# Reading an antibody interface with a CdiI immunity protein

The starting design is an antibody Fv directed at a CdiI immunity protein domain-containing protein from Allonocardiopsis opalescens. Its heavy chain (HC) and light chain (LC) are each numbered sequentially.

Target: MAQTAADDWRVDPWMPYRELLHVVEWFYNPDVARPDGPAALRRLVYAVEHRGAVSSRHDIPRFLAELRSALHDPGRVRPGALKDAAAYTDEDDAAFLVRVWCDIYPDRPCPLGG

Starting design: VH: EVQLQQSGPVLVKPGASVKISCKASGYDFTGHYIHWVRQSNGKSLEWIGRIFPSDGGKSYKHNFKDKASLTVDKSSSTAYMELHSLTSEDSAVYYCARLPPGYWGQGTTLTVSS VL: QAVVTQESALTTSPGETVTLTCRSSTGADAEDYRFNWVQEKPDHLFTGLIAGTDDRVPGVPARFSGSLIGDKAALTITGAQTEDEAIYFCALLYNGVLVFGGGTKLTVL

Modelled complex:
Amino acid sequence: MAQTAADDWRVDPWMPYRELLHVVEWFYNPDVARPDGPAALRRLVYAVEHRGAVSSRHDIPRFLAELRSALHDPGRVRPGALKDAAAYTDEDDAAFLVRVWCDIYPDRPCPLGG
Amino acid sequence: EVQLQQSGPVLVKPGASVKISCKASGYDFTGHYIHWVRQSNGKSLEWIGRIFPSDGGKSYKHNFKDKASLTVDKSSSTAYMELHSLTSEDSAVYYCARLPPGYWGQGTTLTVSS
Amino acid sequence: QAVVTQESALTTSPGETVTLTCRSSTGADAEDYRFNWVQEKPDHLFTGLIAGTDDRVPGVPARFSGSLIGDKAALTITGAQTEDEAIYFCALLYNGVLVFGGGTKLTVL
């Protein structure tokens, strides 16, 4: 019998892509995110990459590495975990991840995951 | 204007099941969680669970997993909570809410009496 | 496992500034959590006031504001009015579970 989605990735310290999941929850989940969540994430990434900022809440370098890896192969993220974390309405995980990348880097080509 | 309209009060005997409805209007129903909360005698609030209408994904507070079943009907923008195996301890006012918490239904009084 | 703690009761007077607080037992930095504030008036009338710790819900009077003070969430009413007499619940979304405090009864005399 299926449990709730994700088998609660939030409490599993060994969950692959855990930082990706926490960041998309914080900035995209409608129960968690502020209305300007995606823009706030873009500003935070810019500050980390260009101004030497360090976030106390999020490991942005690790998040970006996990995002790039998941864009390349979304199947490596546990099925259902991204949907549970972000509560996105996109067609699937791949479409959502592309949107996240494009929200962060609007002036760069989107990575082609497939 | 965001509105959550709940079904009317219910009087049932112990052991029965009931289904409470929550009709949403004034916003994109599929993009926001519907939360269910009850207030028993006294002033305490108990969170029961939440459901994401886009995909029916749901989660429950531990002690309500066998008591409540959450569903949605996207075509009518209506969320439902079915409560099972009712006892007098389940007598309470039950609310649906769109959280983070701007909009609450008017409440549905459930009385379980022999 | 999280427990959310609020003052059980506070008294203020019209025109005064009052601050209600909300603390989580998890011990995490308050900026790591999303706190929400809900007002209950007589006849079980619930109105959301603050979402996301400091976002005022549309239509809520400007005298209500939310903030973080250290590891606590705070609801401040600047210039309290007699109609603000109510019970105020804090709610924390933690690990996908919503946890309510016990509520603060605010009396305005």

The Fv gathers around target loop residue D31: HC H35 donates a hydrogen bond, HC R50 forms a salt bridge, and HC Y33, HC P100 and LC L93 pack against it. On one flank, HC F52 covers target P30, A87 and T89. On the other, LC R34 lies against target W26 and V32, while LC D54 and D55 pair with the target's own R34.

All structures here are computer models, and all effects on binding are predictions drawn from them. Each step is compared with the baseline, the best design up to that point.

## 1. Serine and three aspartates

What does HC S54G with LC D29E/D54S/D55N do?

Result: Predicted affinity falls sharply, and no reliable pose emerges. LC D54 and D55 both form salt bridges with target R34 in the baseline, and neither replacement is charged. Losing that pairing is a plausible cause, though the four substitutions cannot be separated.

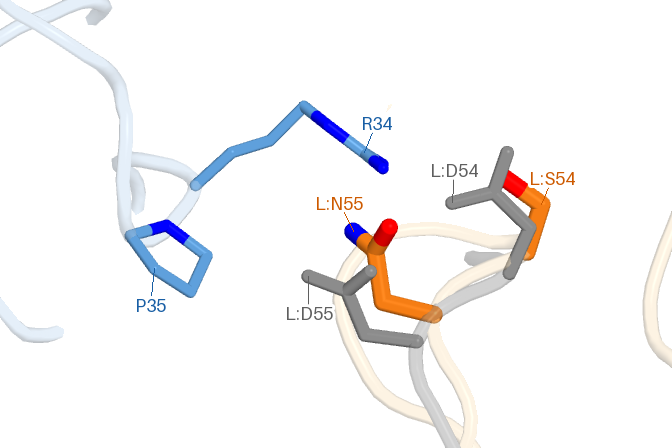
LC D54S/D55N near target R34 and P35, overlaid on the earlier pose, with old side chains gray, new ones orange and target residues blue. Dashes in these pictures mark polar contacts in a single prediction; some don't hold up in repeat predictions, and the text doesn't count them.

## 2. A glycine in CDR-H2

How does HC G57H fare?

Result: It is predicted to be beneficial and becomes the baseline. Glycine makes no steady contact, whereas histidine packs on target A87. The ring probably fills unused space at the edge of the interface.

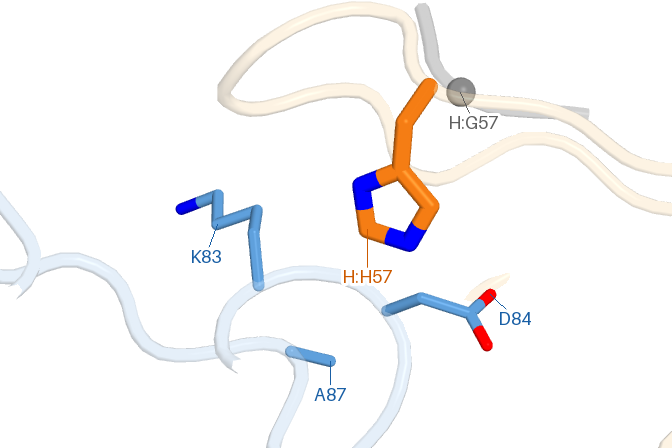
HC G57H with target K83, D84 and A87.

## 3. An arginine in CDR-L1

What happens with LC R34Y?

Result: This is predicted to destabilize the complex severely, leaving its pose uncertain. The arginine packs on target W26 and V32. Its flexible, positive side chain suits a tryptophan face and backbone carbonyls, a role that a rigid, neutral ring apparently cannot fill.

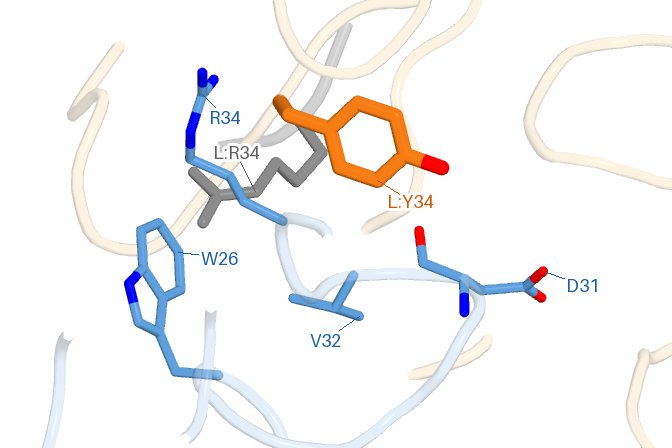
LC R34Y, overlaid on the earlier pose, with target W26, D31, V32 and R34.

## 4. A proline in CDR-H3

What is the effect of HC P100G?

Result: The substitution is predicted to be very harmful. Proline packs on target D31, while glycine only grazes P30, D31 and A33. The pose shifts, bringing HC L99 against target D31 but taking HC H57 off A87. In this background, the new packing seems not to repay the loss.

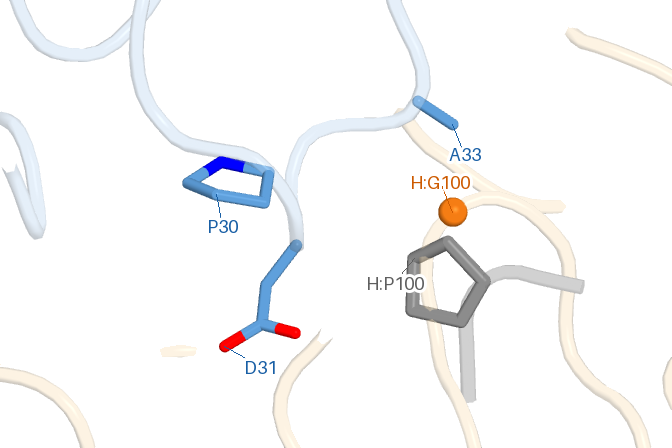
HC P100G with target P30, D31 and A33.

## 5. Charges on both chains

Where does HC R50S/S59A with LC D32Q/D54S lead?

Result: Predicted affinity drops steeply, without a dependable pose. Two salt bridges become impossible: HC R50 to target D31, and LC D54 to target R34. These likely outweigh the removal of a repulsion between HC R50 and target R10. The other two positions make little or no contact in the baseline.

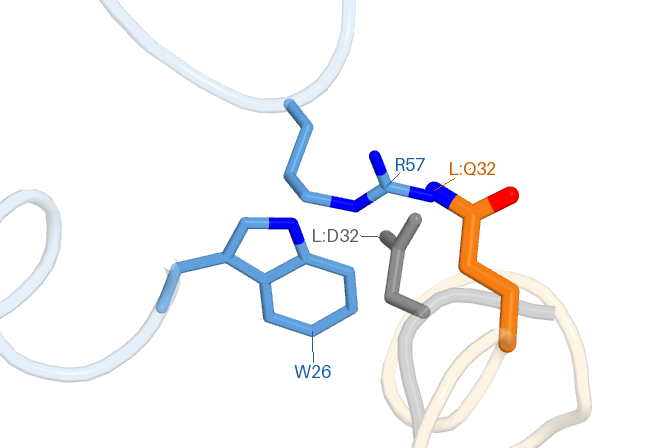
LC D32Q, overlaid on the earlier pose, with target W26 and R57.

## 6. Four loops at once

How does the complex respond to HC Y33N/D55N with LC D32L/N95R?

Result: The set is predicted to stabilize the complex and is carried forward. HC N33 trades tyrosine's broad packing for a hydrogen bond and packing on target D31; its amide is a natural donor to a carboxylate. LC L32 packs on target R57. HC N55 gives up a salt bridge to target K83, and LC R95 leaves target R10 to brush D7.

Meanwhile, HC R50 switches its salt bridge from target D31 to D84, which also accepts hydrogen bonds from HC S59 and H57. HC H57 leaves target A87, and HC F52 gains Y88. Better pairing of both aspartates may explain the gain, but no single substitution can claim it.

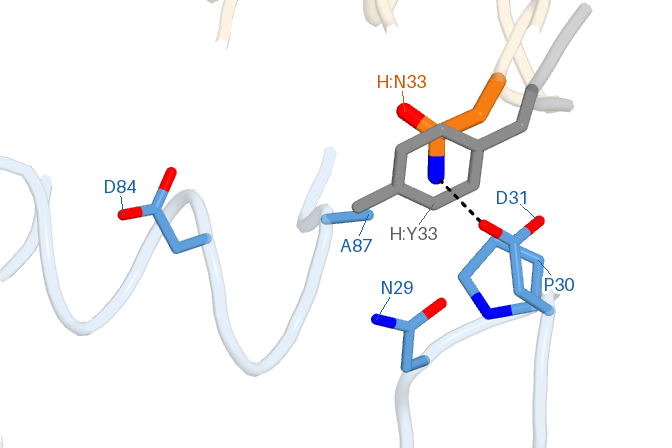
HC Y33N with target N29, P30, D31, D84 and A87.

## 7. A histidine in CDR-H1

What follows from HC H32D?

Result: It is predicted to be strongly deleterious, and the pose becomes unreliable. The histidine only skims target P30, so lost contact explains little. A negative charge near target D31 may be the problem.

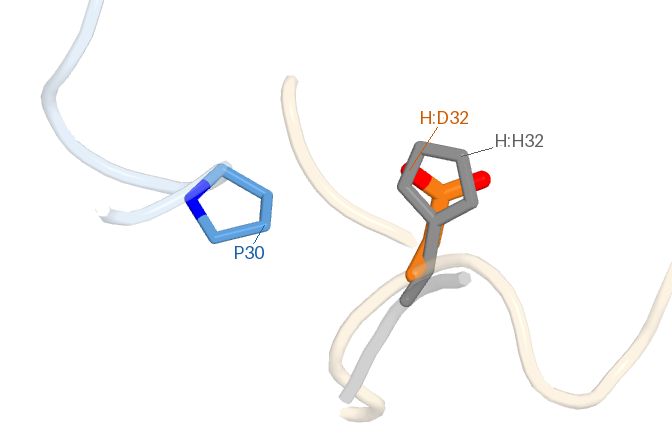
HC H32D with target P30.

## 8. Redistributing charge

What about HC H35K with LC D55N/R95D?

Result: Predicted affinity falls a long way, with no settled pose. HC H35 hydrogen-bonds to target D31, and lysine may fit poorly despite its complementary charge. LC D55N also removes a charge paired with target R34, while LC R95D reverses one near target D7. Any of these could contribute.

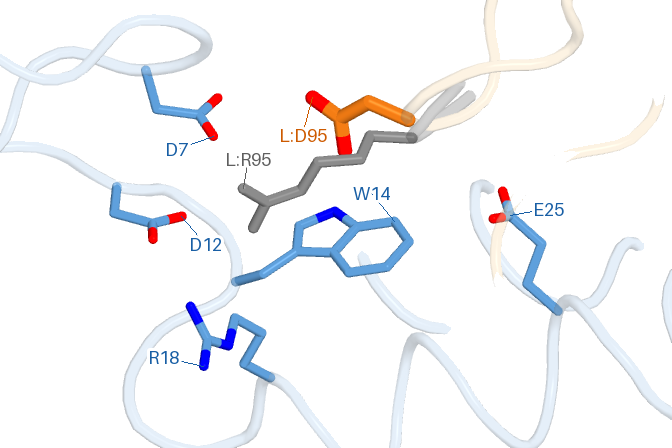
LC R95D, overlaid on the earlier pose, with target D7, D12, W14, R18 and E25.

## 9. CDR-H2 with CDR-L1

How does HC F52H/N55M with LC A30D compare?

Result: The trio is predicted to be highly destabilizing, and the model cannot place it with confidence. HC F52 covers target A87, Y88 and T89, a patch that a smaller, more polar ring may serve less well. HC N55 and LC A30 make only glancing contacts, although their replacements could also interfere.

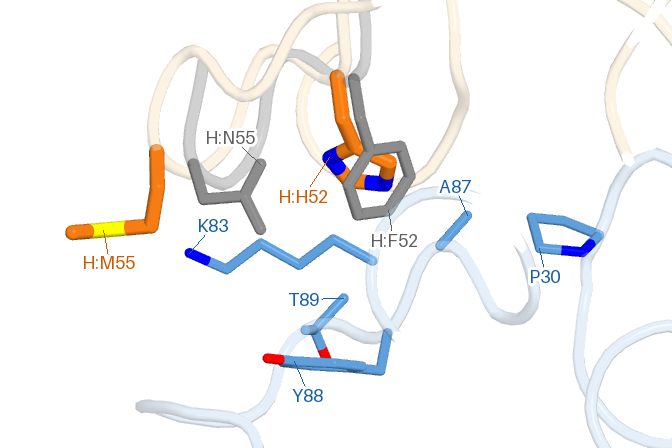
HC F52H/N55M, overlaid on the earlier pose, with target P30, K83, A87, Y88 and T89.

## 10. Three neighbors in CDR-L3

What comes of HC G31I with LC L93G/Y94L/R95P?

Result: A large loss of affinity is predicted, and no convincing pose appears. None of the original residues does more than brush the target, so contacts offer no explanation. Introducing glycine and proline so close together might reshape CDR-L3.

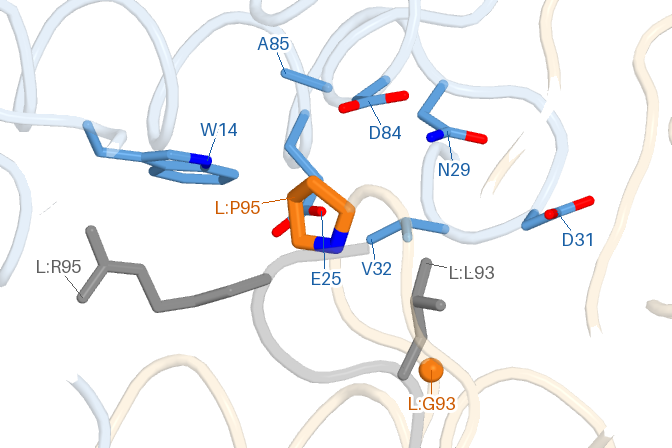
LC L93G/R95P, overlaid on the earlier pose, with target W14, E25, N29, D31, V32, D84 and A85.

## 11. Two light-chain loops

What does LC L32F/L93E/R95Q bring?

Result: It is predicted to be very harmful, with the pose unresolved. LC L32 packs on target R57, and phenylalanine changes the shape offered there. LC L93E puts an acid beside target D31, while LC R95Q removes a positive charge near target D7. Poorer charge matching is a reasonable suspicion.

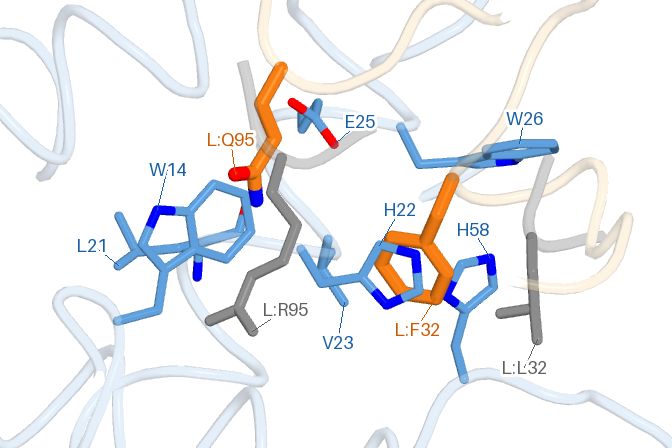
LC L32F/R95Q, overlaid on the earlier pose, with target W14, L21, H22, V23, E25, W26 and H58.

## 12. Both flanks

How does HC H57R with LC Y33Q/R34I turn out?

Result: Predicted affinity plunges, and no trustworthy pose is found. HC H57 packs on target G80, K83 and D84, where arginine may fit differently. LC Y33 merely grazes target W26. LC R34 packs on target W26 and V32 and hydrogen-bonds to the V32 backbone, which isoleucine's side chain cannot do. Step 3 makes this last substitution a likely contributor.

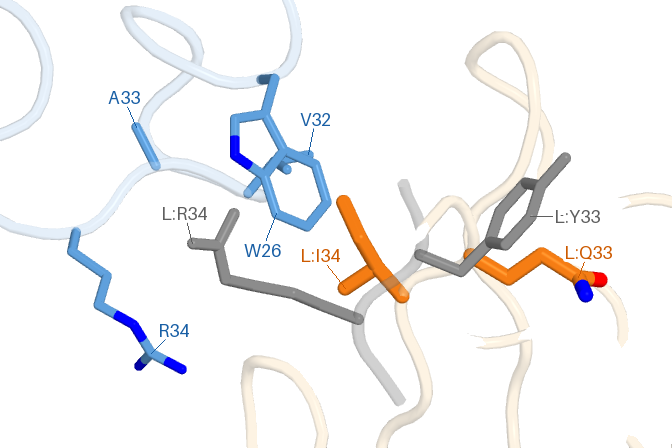
LC Y33Q/R34I, overlaid on the earlier pose, with target W26, V32, A33 and R34.

## 13. The end of CDR-L3

What changes with LC L98W?

Result: It is predicted to be neutral, and the baseline stays. Leucine has no steady contact, and tryptophan only just reaches target D31. The extra bulk seems tolerated but adds little.

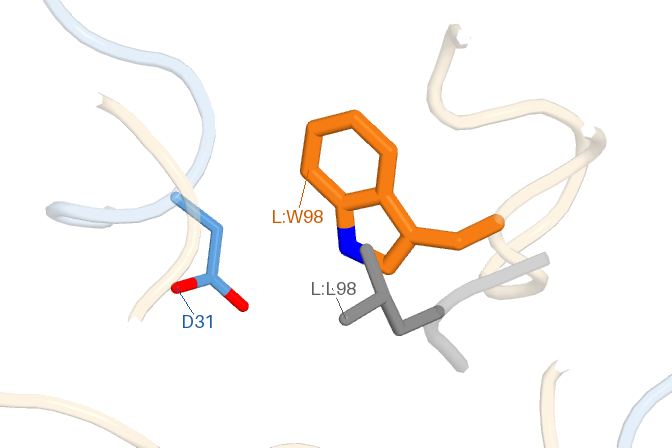
LC L98W with target D31.

## 14. Both CDR3 loops and CDR-L1

What is the outcome of HC P100G with LC D29E/L93Y?

Result: Predicted affinity rises, giving a new baseline. Where leucine barely reaches target D31 and V32, LC Y93 packs on E25, N29, D31 and V32 and hydrogen-bonds to N29 and D31. Tyrosine offers both a broad ring and a hydroxyl to this polar patch.

LC E29 loses the salt bridge that aspartate makes with target R57. As in step 4, HC G100 makes only light contact, the pose shifts, and HC L99 meets target D31. In the new pose, LC R95 pairs with target E25. The tyrosine plausibly offsets the glycine's cost, though it is never tested alone.

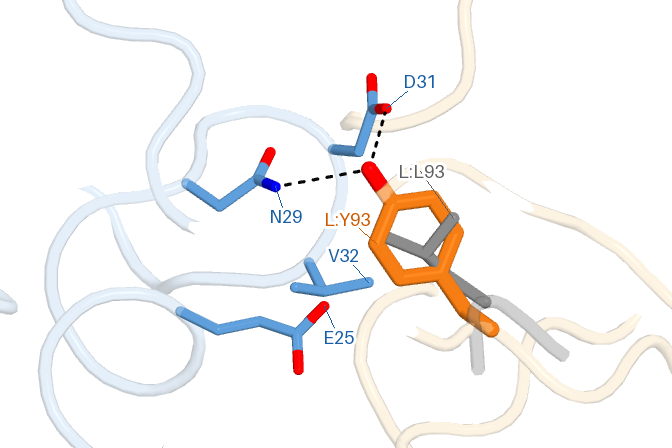
LC L93Y with target E25, N29, D31 and V32.

## 15. Moving aromatic rings

What results from HC F52S/L99Y with LC L32I/V97H?

Result: The combination is predicted to be strongly deleterious. HC S52 loses the packing on target A87, Y88 and T89, and in the shifted pose HC H57 loses its hydrogen bond to D84. HC Y99 still packs on target D31, LC I32 reaches R10 and V11, and LC H97 makes no steady contact. As in step 9, losing the phenylalanine is a leading suspect.

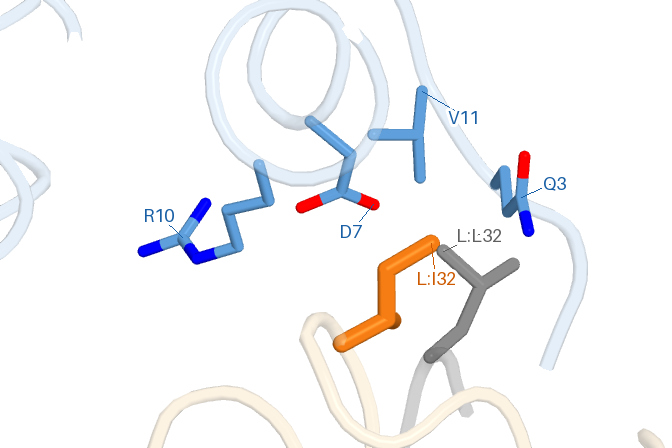
LC L32I with target Q3, D7, R10 and V11, the old binder overlaid on the new pose.

## 16. Charges around the rim

How does HC H32D with LC A28E/D55N/R95G perform?

Result: It is predicted to destabilize the complex, and the pose shifts. HC D32 sits near the like-charged target D31, supporting the inference from step 7. LC G95 keeps a backbone hydrogen bond to target E25 but loses arginine's salt bridge and its packing on L21 and A85. LC N55 exchanges its salt bridge to target R34 for packing and a hydrogen bond to the V32 backbone. LC E28 finds no steady partner. The losses probably add up.

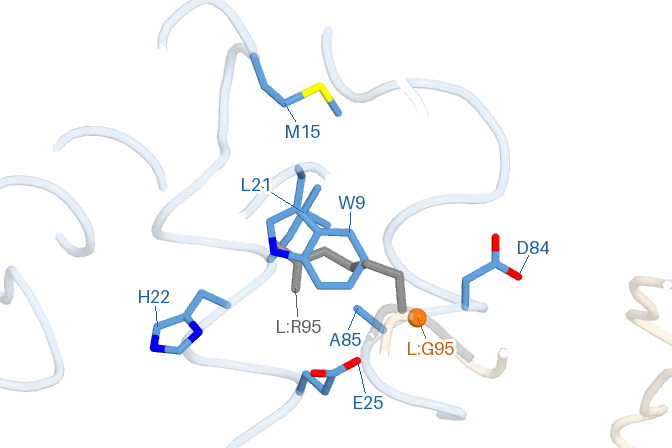
LC R95G with target W9, M15, L21, H22, E25, D84 and A85.

## What this target wants

The best design comes from step 14 and is predicted to bind far better than the start, with a confidently modelled interface. It carries HC Y33N/D55N/G57H/P100G and LC D29E/D32L/L93Y/N95R.

Final design: VH: EVQLQQSGPVLVKPGASVKISCKASGYDFTGHNIHWVRQSNGKSLEWIGRIFPSNGHKSYKHNFKDKASLTVDKSSSTAYMELHSLTSEDSAVYYCARLGPGYWGQGTTLTVSS VL: QAVVTQESALTTSPGETVTLTCRSSTGAEAELYRFNWVQEKPDHLFTGLIAGTDDRVPGVPARFSGSLIGDKAALTITGAQTEDEAIYFCALYYRGVLVFGGGTKLTVL

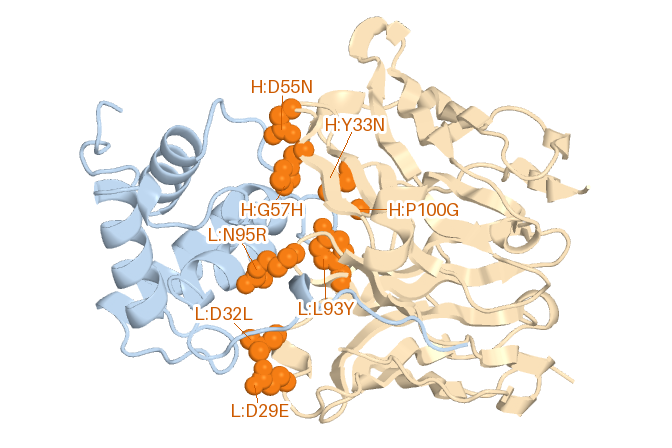
The final complex, with the target pale blue, the binder pale orange and side chains that differ from the start as orange spheres.

The predictions favor surrounding target D31 with hydrogen-bond donors: HC N33, HC H35 and LC Y93. The acidic helix residues suit arginines, with HC R50 at target D84 and LC R95 at target E25, while HC H57 adds packing and a hydrogen bond to D84. Target A87, Y88 and T89 favor a nonpolar ring at HC 52. Target W26 and V32 favor arginine at LC 34, and target R34 an acid at LC 55.

The predictions argue against acids near target D31, especially at HC 32, against replacing LC R34, and against removing HC P100 without compensating contacts. Many of these preferences rest on grouped substitutions, so the firmest are those isolated at HC 32, 57 and 100 and LC 34.